# Reading an antibody interface on a CheY-like receiver domain

The target is a CheY-like response regulator receiver domain protein from Euryarchaeota, and the binder is an antibody Fv. All structures and binding outcomes here are computed predictions, not measurements.

Target sequence: MAEHKGDVMIVDDDAHVRIAVKTILSDAGFHIISADSGGQCIDLLKKGFSGVVLLDIMMPGMDGWDTIRAILDNSLEQGIAIVMLTAKNAPDAKMIGLQEYVVDYITKPFDNEDLIEKTTFFMGFVRNQTGNGTTTE

Starting design: VH: EVQLVESGGGLVQPGGSLRLSCAASGFTLSSYHIHWVRQAPGKGLEWVASIRSDIGITSYADSVKGRFTISADTSKNTAYLQMNSLRAEDTAVYYCARRENQALAYWGQGTLVTVSS VL: DIQMTQSPSSLSASVGDRVTITCRASQSIYSFYAWYQQKPGKAPKLLIYSATTLQSGVPSRFSGSRSGTDFTLTISSLQPEDFATYYCQQGLPLRATFGQGTKVEIK

Predicted structure:
């Protein structure tokens, strides 16, 4: 019971999105922390967060791509998997050279099962990227 | 049922151009990463380009940057590879594939491109 | 930039043999590993994704393992239909990098 499936950070300036993600993923057994900005995301990463980061692209001031740049500039990319949340299909010049650091994309509004499946998959990836593994069926 | 069908291959002279098509059925192409992978005769697999068109993201291998352009038409559920300034070393079977679980799970049959004078 | 070094480039084996093919990635940040089988004139077929997970419909004689940046495909008892070329692949979010391939031939 005290054990959880892993740590998730939701980074989105929209409180409704943060509440929805927390509800969906907490019900699925994850532990969720929230950041309302890219700056807060960086602060939480510096405190040693590891796990899945669900990162909104469209945030005021420091957007999702700016946040990825800051993660790299501070050498905080170890031990996390970044999944971008997007409501738009407008290209953004800021993403040039940063796309390689994003493991997947989820469009808003979320499909609950898609959110859970992707979070589960990338949590497994995060746990395995520093360890050894052998096939089990 | 997920299917990918490549077309548009053929014989072309060096410096020429050709456009390949990857027609998708059984899924909405724009919601998935679609990849082009090529294989020269008797050689291994070489990744070429990818697109996720609902969010407008593309990527290219260094060997084709500036010469090839990947695109999609969502109304036709089809991805394209525009190949310009073709060289003999571009001769290959070109496959399109759909990414799932971080691997290329679905492949088309391939279309042959021959660059020869 | 990730390099995939696959070995051996070819091997000869008999039906029933245990076959092992190895790939080494130059680095493993954001590394997703897969194995493919390809027969002449056919498209590649996914066998294993995420280094160790068997694709649906693939026989259980195929298995994958990982030790750091070393990735192994094992065929526990080679069957006549397993004579093919095998590729490892490292999939970054928007890229794929293939090993050079291993041809498994009849001894």
């Amino acid at each position: 019971m005290a054990e959880h499936k892993g740590d998730v950070m939701i980074v989105d300036d929209d409180a409704h999105v943060r509440i929805a993600v927390k509800t969906i993923l907490s019900d699925a057994g994850f532990h969720i922390i929230s950041a309302d900005s890219g700056g807060q995301c960086i602060d939480l990463l510096k405190k040693g967060f590891s796990g899945v980061v669900l990162l909104d692209i469209m945030m005021p001031g420091m957007d999702g791509w700016d946040t990825i740049r800051a993660i790299l500039d501070n050498s905080l990319e170890q031990g996390i998997a970044i999944v971008m949340l997007t409501a738009k299909n407008a290209p953004d010049a800021k993403m040039i050279g940063l796309q390689e650091y994003v493991v997947d994309y989820i469009t808003k509004p979320f499909d609950n099962e898609d959110l859970i499946e992707k979070t589960t998959f990338f949590m497994g990836f995060v746990r395995n990227q520093t360890g050894n593994g052998t096939t089990t069926e | 049922e997920v299917q990918l069908v490549e077309s548009g291959g053929g014989l072309v002279q060096p410096g020429g151009s050709l456009r390949l098509s990857c027609a998708a059925s059984g899924f909405t192409l724009s919601s998935y990463h679609i990849h082009w992978v090529r294989q020269a005769p008797g050689k291994g697999l070489e990744w070429v380009a990818s697109i996720r068109s609902d969010i407008g993201i593309t990527s290219y291998a260094d060997s084709v940057k500036g010469r090839f352009t990947i695109s999609a038409d969502t109304s036709k559920n089809t991805a394209y590879l525009q190949m310009n300034s073709l060289r003999a070393e571009d001769t290959a079977v070109y496959y399109c594939a759909r990414r799932e679980n971080q691997a290329l799970a679905y492949w088309g049959q391939g279309t042959l491109v021959t660059v020869s004078s | 930039d990730i390099q995939m070094t696959q070995s051996p480039s070819s091997l000869s084996a008999s039906v029933g043999d245990r076959v092992t093919i190895t790939c080494r990635a130059s680095q493993s940040i954001y590394s997703f590993y897969a194995w493919y089988q390809q027969k002449p004139g056919k498209a590649p077929k996914l066998l294993i994704y995420s280094a160790t997970t068997l694709q649906s419909g693939v026989p259980s004689r195929f298995s994958g393992s990982r030790s750091g940046t070393d990735f192994t495909l094992t065929i526990s008892s080679l069957q006549p239909e397993d004579f093919a070329t095998y590729y490892c692949q490292q999939g970054l979010p928007l890229r794929a990098t293939f090993g050079q391939g291993t041809k498994v031939e009849i001894k």

Numbering runs sequentially along each chain rather than following an antibody scheme.

In the starting design, heavy His33, Ile55 and Ile57 gather around target Tyr105, while heavy Arg52 forms a salt bridge with neighbouring Asp104. Heavy Asn101, heavy Gln102 and light Phe32 share the target's helical patch of Phe121, Phe122 and Phe125. Light Tyr30, Pro93 and Leu94 cover the target's Gln99 to Val103 stretch, and other light residues meet its C-terminal tail.

Each candidate is compared with the reference, the best design so far, and its mutations carry forward only if it becomes the new reference.

## 1. Heavy D54V and light P93N

Engineered into the reference, heavy D54V and light P93N are predicted to loosen binding greatly. Asp54 only grazes target Lys88, Asn89 and Thr107, while Pro93 rests on target Val102 and Val103. The candidate has no reliable pose, so its contacts are unknown. Replacing proline may cost both loop rigidity and a nonpolar fit against the valines.

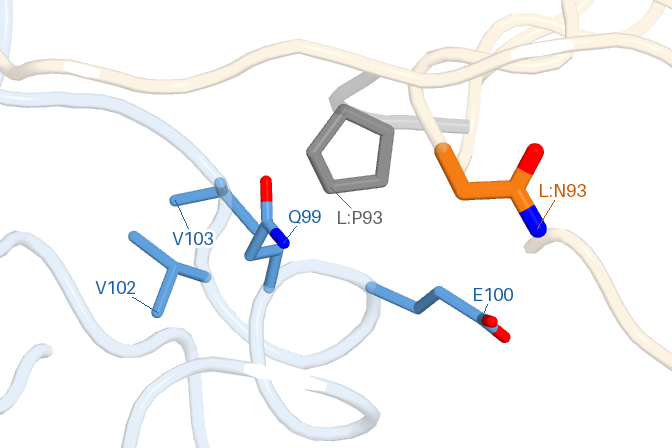
Light P93N, overlaid on the reference pose near target Val102 and Val103, with the old side chain gray, the new one orange and target residues blue. Dashes in these pictures mark polar contacts in a single prediction; a bond that most other predictions lack is treated as absent in the text.

## 2. Heavy N101H and light S50T

According to the model, heavy N101H with light S50T likely enhances binding. In heavy CDR3, His101 lies against target Phe121, as asparagine does. In light CDR2, Thr50 leans on the same ring, which serine scarcely reaches. An imidazole and an extra methyl group plausibly cover this aromatic surface better, though their contributions cannot be separated. This candidate becomes the reference.

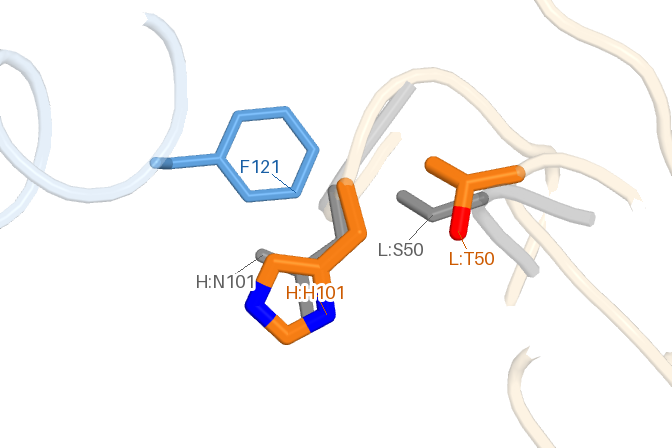
Heavy N101H and light S50T beside target Phe121.

## 3. Heavy S53L and light S28N

Once heavy S53L and light S28N are introduced, the Fv becomes a much weaker predicted binder, with no dependable pose. Heavy Ser53 only brushes target Asn89, and light Ser28 has no lasting target contact, so the contacts do not explain the loss.

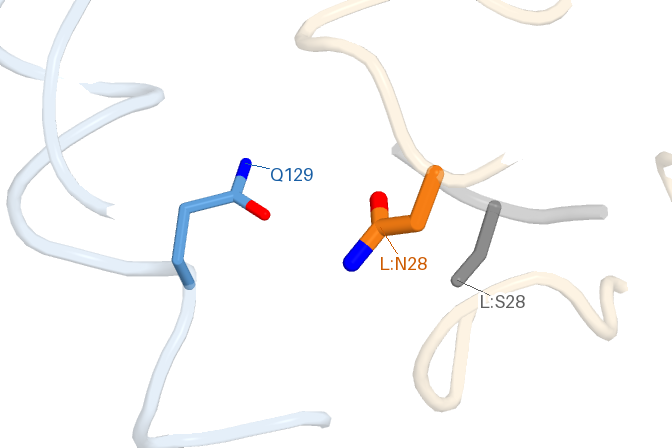
Light S28N near target Gln129.

## 4. Heavy D54R and light Y30R

The binder is changed by heavy D54R and light Y30R, and severe impairment of binding is predicted. In the reference, Asp54 makes a backbone-to-backbone hydrogen bond with target Asn89. Tyr30 hydrogen-bonds to the backbone of target Glu77 and Ile80 and lies against Tyr101 and Val103. The model cannot place the candidate confidently; a long, charged arginine may suit either site poorly.

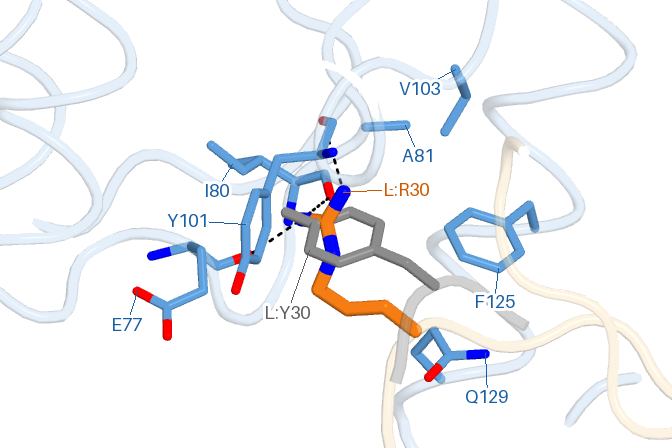
Light Y30R among target Glu77, Ile80, Tyr101 and Val103.

## 5. Heavy I57W and light S28I

Heavy I57W with light S28I appears, in the model, to impair binding. Trp57 keeps isoleucine's contacts with target Met95 and Tyr105 and adds the target's Ile57 and Trp65, while light position 28 stays unengaged. However, heavy Arg52 loses its salt bridge to target Asp104, heavy Ile55 leaves Tyr105, and heavy Gln102 loses a hydrogen bond to the Val103 backbone. The bulky indole may gain surface by displacing its neighbours.

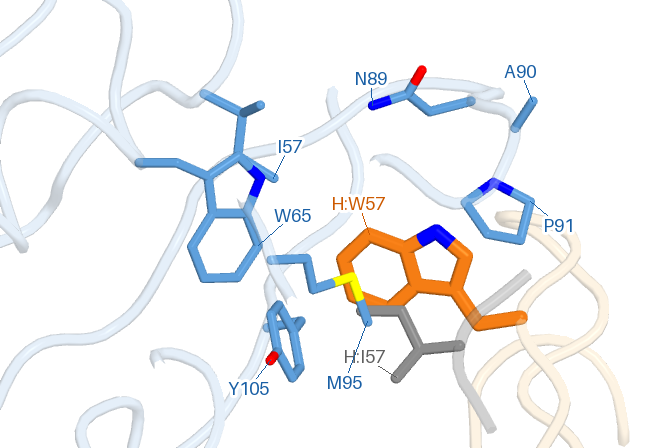
Heavy I57W with target Ile57, Trp65, Met95 and Tyr105.

## 6. Heavy D54N and light P93N

Built into the reference, heavy D54N and light P93N loosen predicted binding sharply, leaving no trustworthy pose. Asparagine could in principle keep Asp54's backbone bond to target Asn89, but it lacks the charge. Pro93, which sits against target Glu100, Val102 and Val103, is also replaced. Candidate 1 changes the same two positions, so either could be responsible.

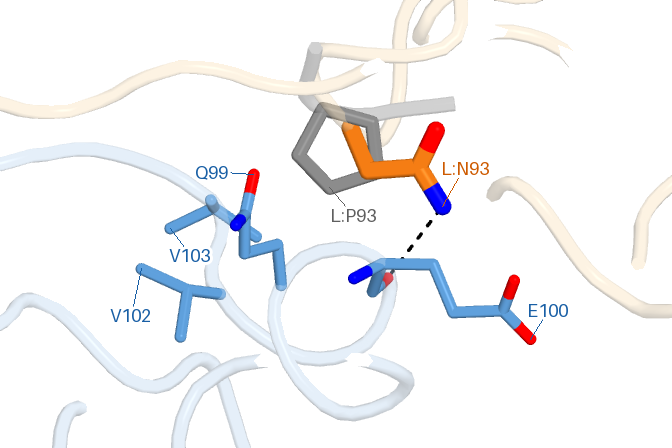
Light P93N beside target Gln99, Glu100, Val102 and Val103.

## 7. Heavy H33F and light Y30N

The model suggests that heavy H33F with light Y30N greatly enhances binding. In heavy CDR1, Phe33 settles against target Tyr105, which histidine hardly reaches in the reference. In light CDR1, Asn30 gives up tyrosine's bonds to target Glu77 and Ile80, hydrogen-bonds to the Glu100 backbone instead, and keeps contact with Val103. Heavy His101 also gains a hydrogen bond to target Glu117.

A nonpolar ring suits the face of a tyrosine, and a short amide suits exposed backbone, so both mutations may contribute. This candidate becomes the reference.

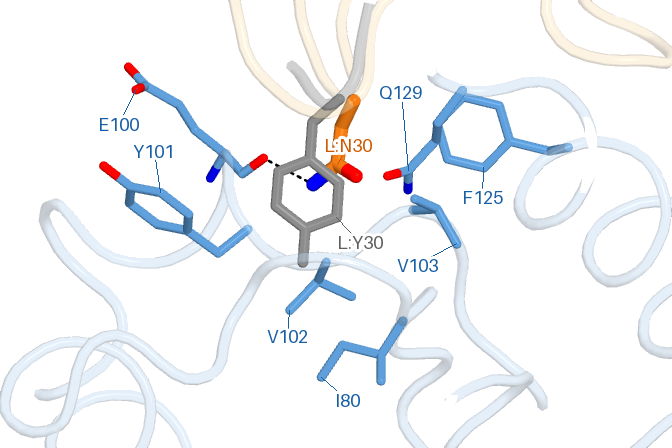
Light Y30N with target Ile80, Glu100, Tyr101 and Val103.

## 8. Heavy I55E and light T50V

With heavy I55E and light T50V introduced, the Fv is expected to bind far more weakly. Glu55 still touches target Tyr105 and adds a hydrogen bond to Thr86, but adjacent heavy Asp54 loses its backbone bond to target Asn89. Val50 meets target Phe121 as threonine does. Partly burying a carboxylate next to Asp54 may cost more than the new bond repays.

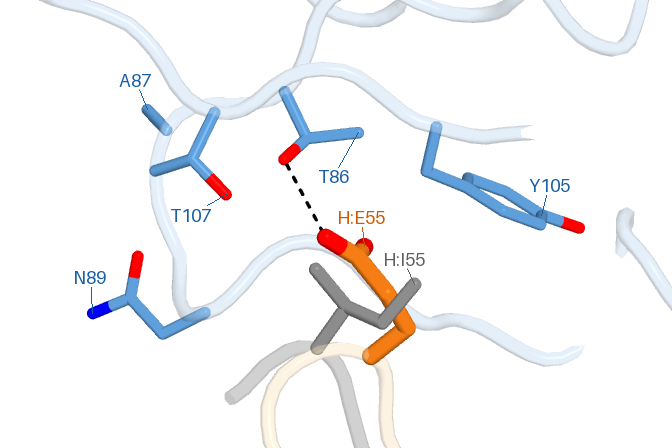
Heavy I55E near target Thr86, Asn89 and Tyr105.

## 9. Heavy D54I and heavy H101F

The binder receives heavy D54I and H101F, and the computed result is a large impairment of binding. Ile54 keeps the backbone bond to target Asn89 and adds contact with Thr107. Phe101 still covers target Phe121 but cannot hydrogen-bond to Glu117, leaving a nonpolar ring against a charge. Light Asn30 also loses its hold on target Glu100 and Val103. The lost polar contacts may outweigh a new salt bridge from heavy Arg99 to target Asp104.

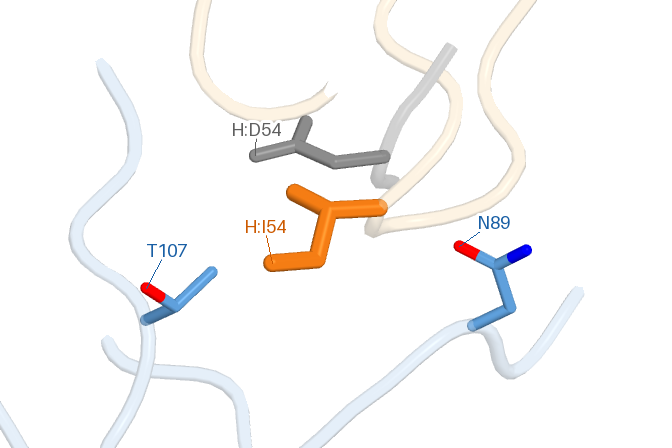
Heavy D54I beside target Asn89 and Thr107.

## 10. Heavy R99W and heavy H101R

Heavy R99W with H101R appears to impair predicted binding. Arg99 just grazes target Val103, and tryptophan finds no stable partner. Arg101 stays on target Phe121 but, despite its positive charge, does not keep histidine's bond to Glu117. Light Asn30 lets go of target Glu100 and Val103, and light Phe32 leaves Phe121. Geometry seems to matter here, beyond matching charges.

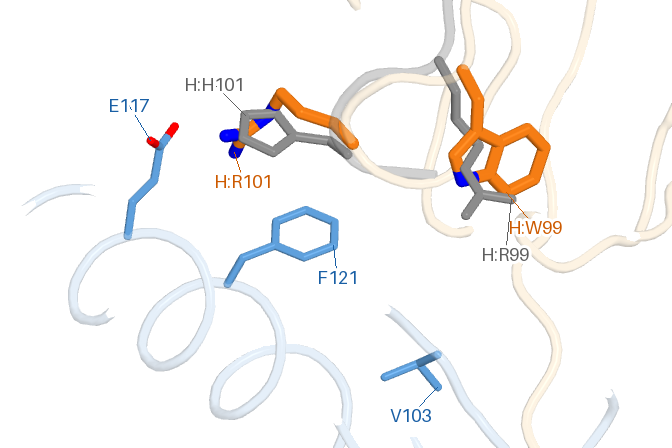
Heavy H101R and R99W with target Val103, Glu117 and Phe121.

## 11. Heavy D54W and light F32N

Engineered into the reference, heavy D54W and light F32N are predicted to loosen binding drastically, and no convincing pose emerges. Phe32 spans target Phe121, Phe122 and Phe125, a hydrophobic patch that a small amide would probably cover poorly. Tryptophan may also crowd the site where Asp54 bonds to the backbone of target Asn89.

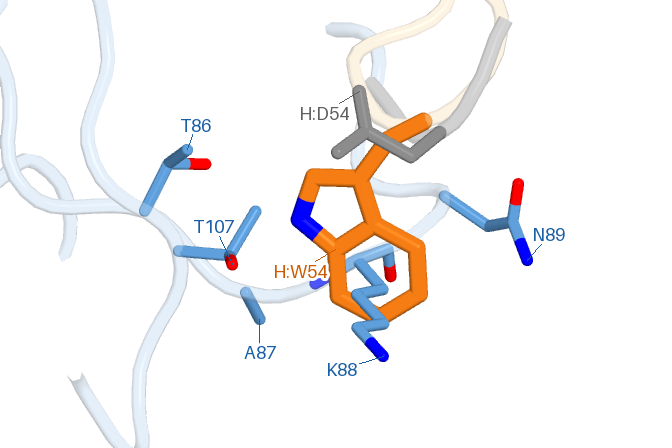
Heavy D54W, overlaid on the reference pose near target Lys88, Asn89 and Thr107.

## 12. Heavy F33L and light T52Y

By the model's account, heavy F33L with light T52Y likely diminishes binding a great deal. Leu33 fails to keep phenylalanine's contact with target Tyr105, suggesting that the ring's reach matters as well as its hydrophobicity. Tyr52 loses threonine's contacts with target Gly133, Thr134 and Thr135. The hydrogen bonds from heavy His101 to target Glu117 and light Asn30 to target Glu100 also disappear.

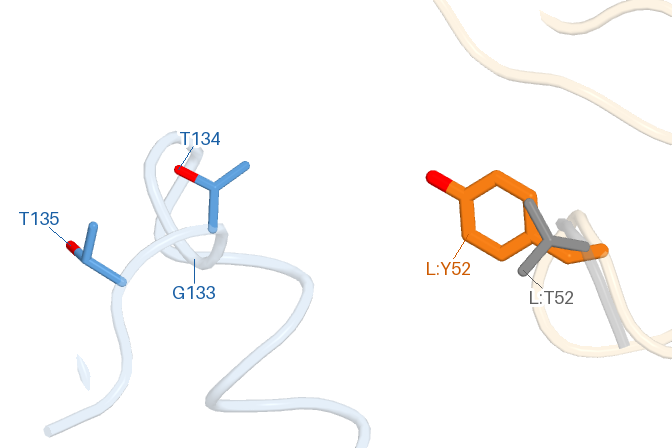
Light T52Y near target Gly133, Thr134 and Thr135.

## 13. Heavy Q102K and light L94G

Once heavy Q102K and light L94G are introduced, the Fv becomes a far weaker binder in the prediction. Lys102 gains a salt bridge with target Asp104 but gives up glutamine's hydrogen bond to the Val103 backbone and its contact with Phe122. Gly94 has no side chain to replace leucine against target Gln99. The bonds to target Glu117 and Glu100 vanish again, and the new ion pair apparently cannot compensate.

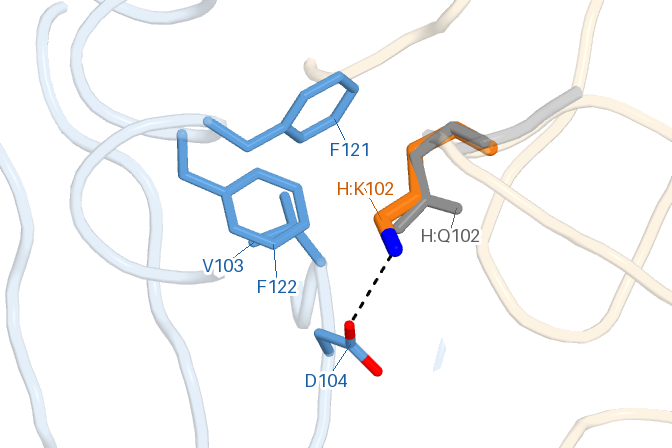
Heavy Q102K among target Val103, Asp104, Phe121 and Phe122.

## 14. Light I29F and light T50S

The binder is changed by light I29F and T50S, and enhanced binding is predicted. Phe29 meets target Glu77 and Tyr101, as isoleucine does, perhaps with a better ring-to-ring fit. The restored Ser50 scarcely reaches target Phe121, so threonine's contact there seems dispensable. Light Phe32 gains target Val103, while several light-chain contacts with the target's tail drop away. This candidate becomes the reference.

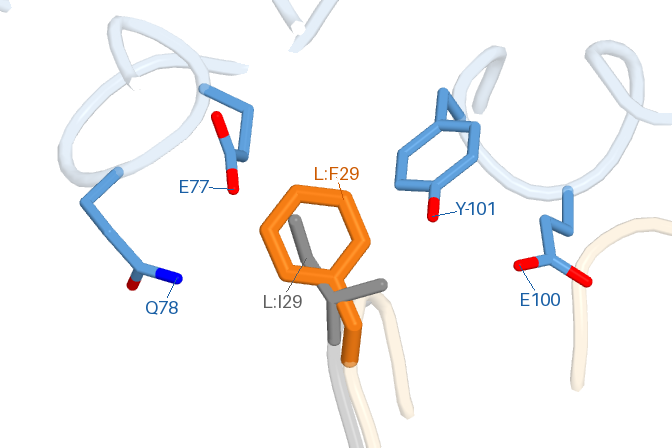
Light I29F beside target Glu77, Gln78, Glu100 and Tyr101.

## What this target wants from a binder

Candidate 14 is the best design overall, with a confidently modelled interface and far better predicted binding than the start. It carries heavy H33F and N101H, and light I29F and Y30N.

Final design: VH: EVQLVESGGGLVQPGGSLRLSCAASGFTLSSYFIHWVRQAPGKGLEWVASIRSDIGITSYADSVKGRFTISADTSKNTAYLQMNSLRAEDTAVYYCARREHQALAYWGQGTLVTVSS VL: DIQMTQSPSSLSASVGDRVTITCRASQSFNSFYAWYQQKPGKAPKLLIYSATTLQSGVPSRFSGSRSGTDFTLTISSLQPEDFATYYCQQGLPLRATFGQGTKVEIK

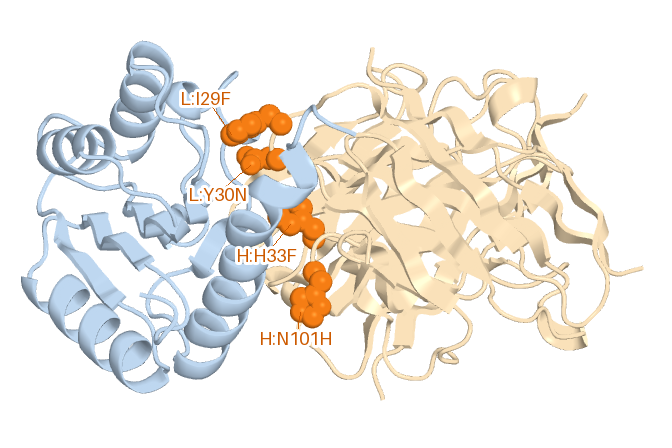
The whole final complex, with the target pale blue, the binder pale orange and side chains that differ from the start as orange spheres.

Mutations come in pairs throughout, so single-position preferences are inferences. The predictions favor covering the target's aromatic surfaces: heavy Phe33, Ile55 and Ile57 on Tyr105, light Phe32 on Phe121, Phe122 and Phe125, and light Phe29 on Tyr101. Light Pro93 and Leu94 add nonpolar contact along target Gln99 to Val102.

Around these, the predictions favor well-placed polar groups. Heavy Arg52 pairs with target Asp104, and heavy His101 both covers Phe121 and bonds to Glu117. The amides of heavy Gln102 and light Asn30 suit the target backbone at Val103 and Glu100. Heavy Asp54, by target Asn89, seems best kept, since every candidate replacing it fares much worse.

The predictions disfavor tryptophan at heavy 57 or 99, a negative charge at heavy 55, and losing the rings at heavy 33 or light 32. Contacts with the target's tail look partly expendable, and a new salt bridge or hydrogen bond appears a poor trade when it disturbs those already holding the interface.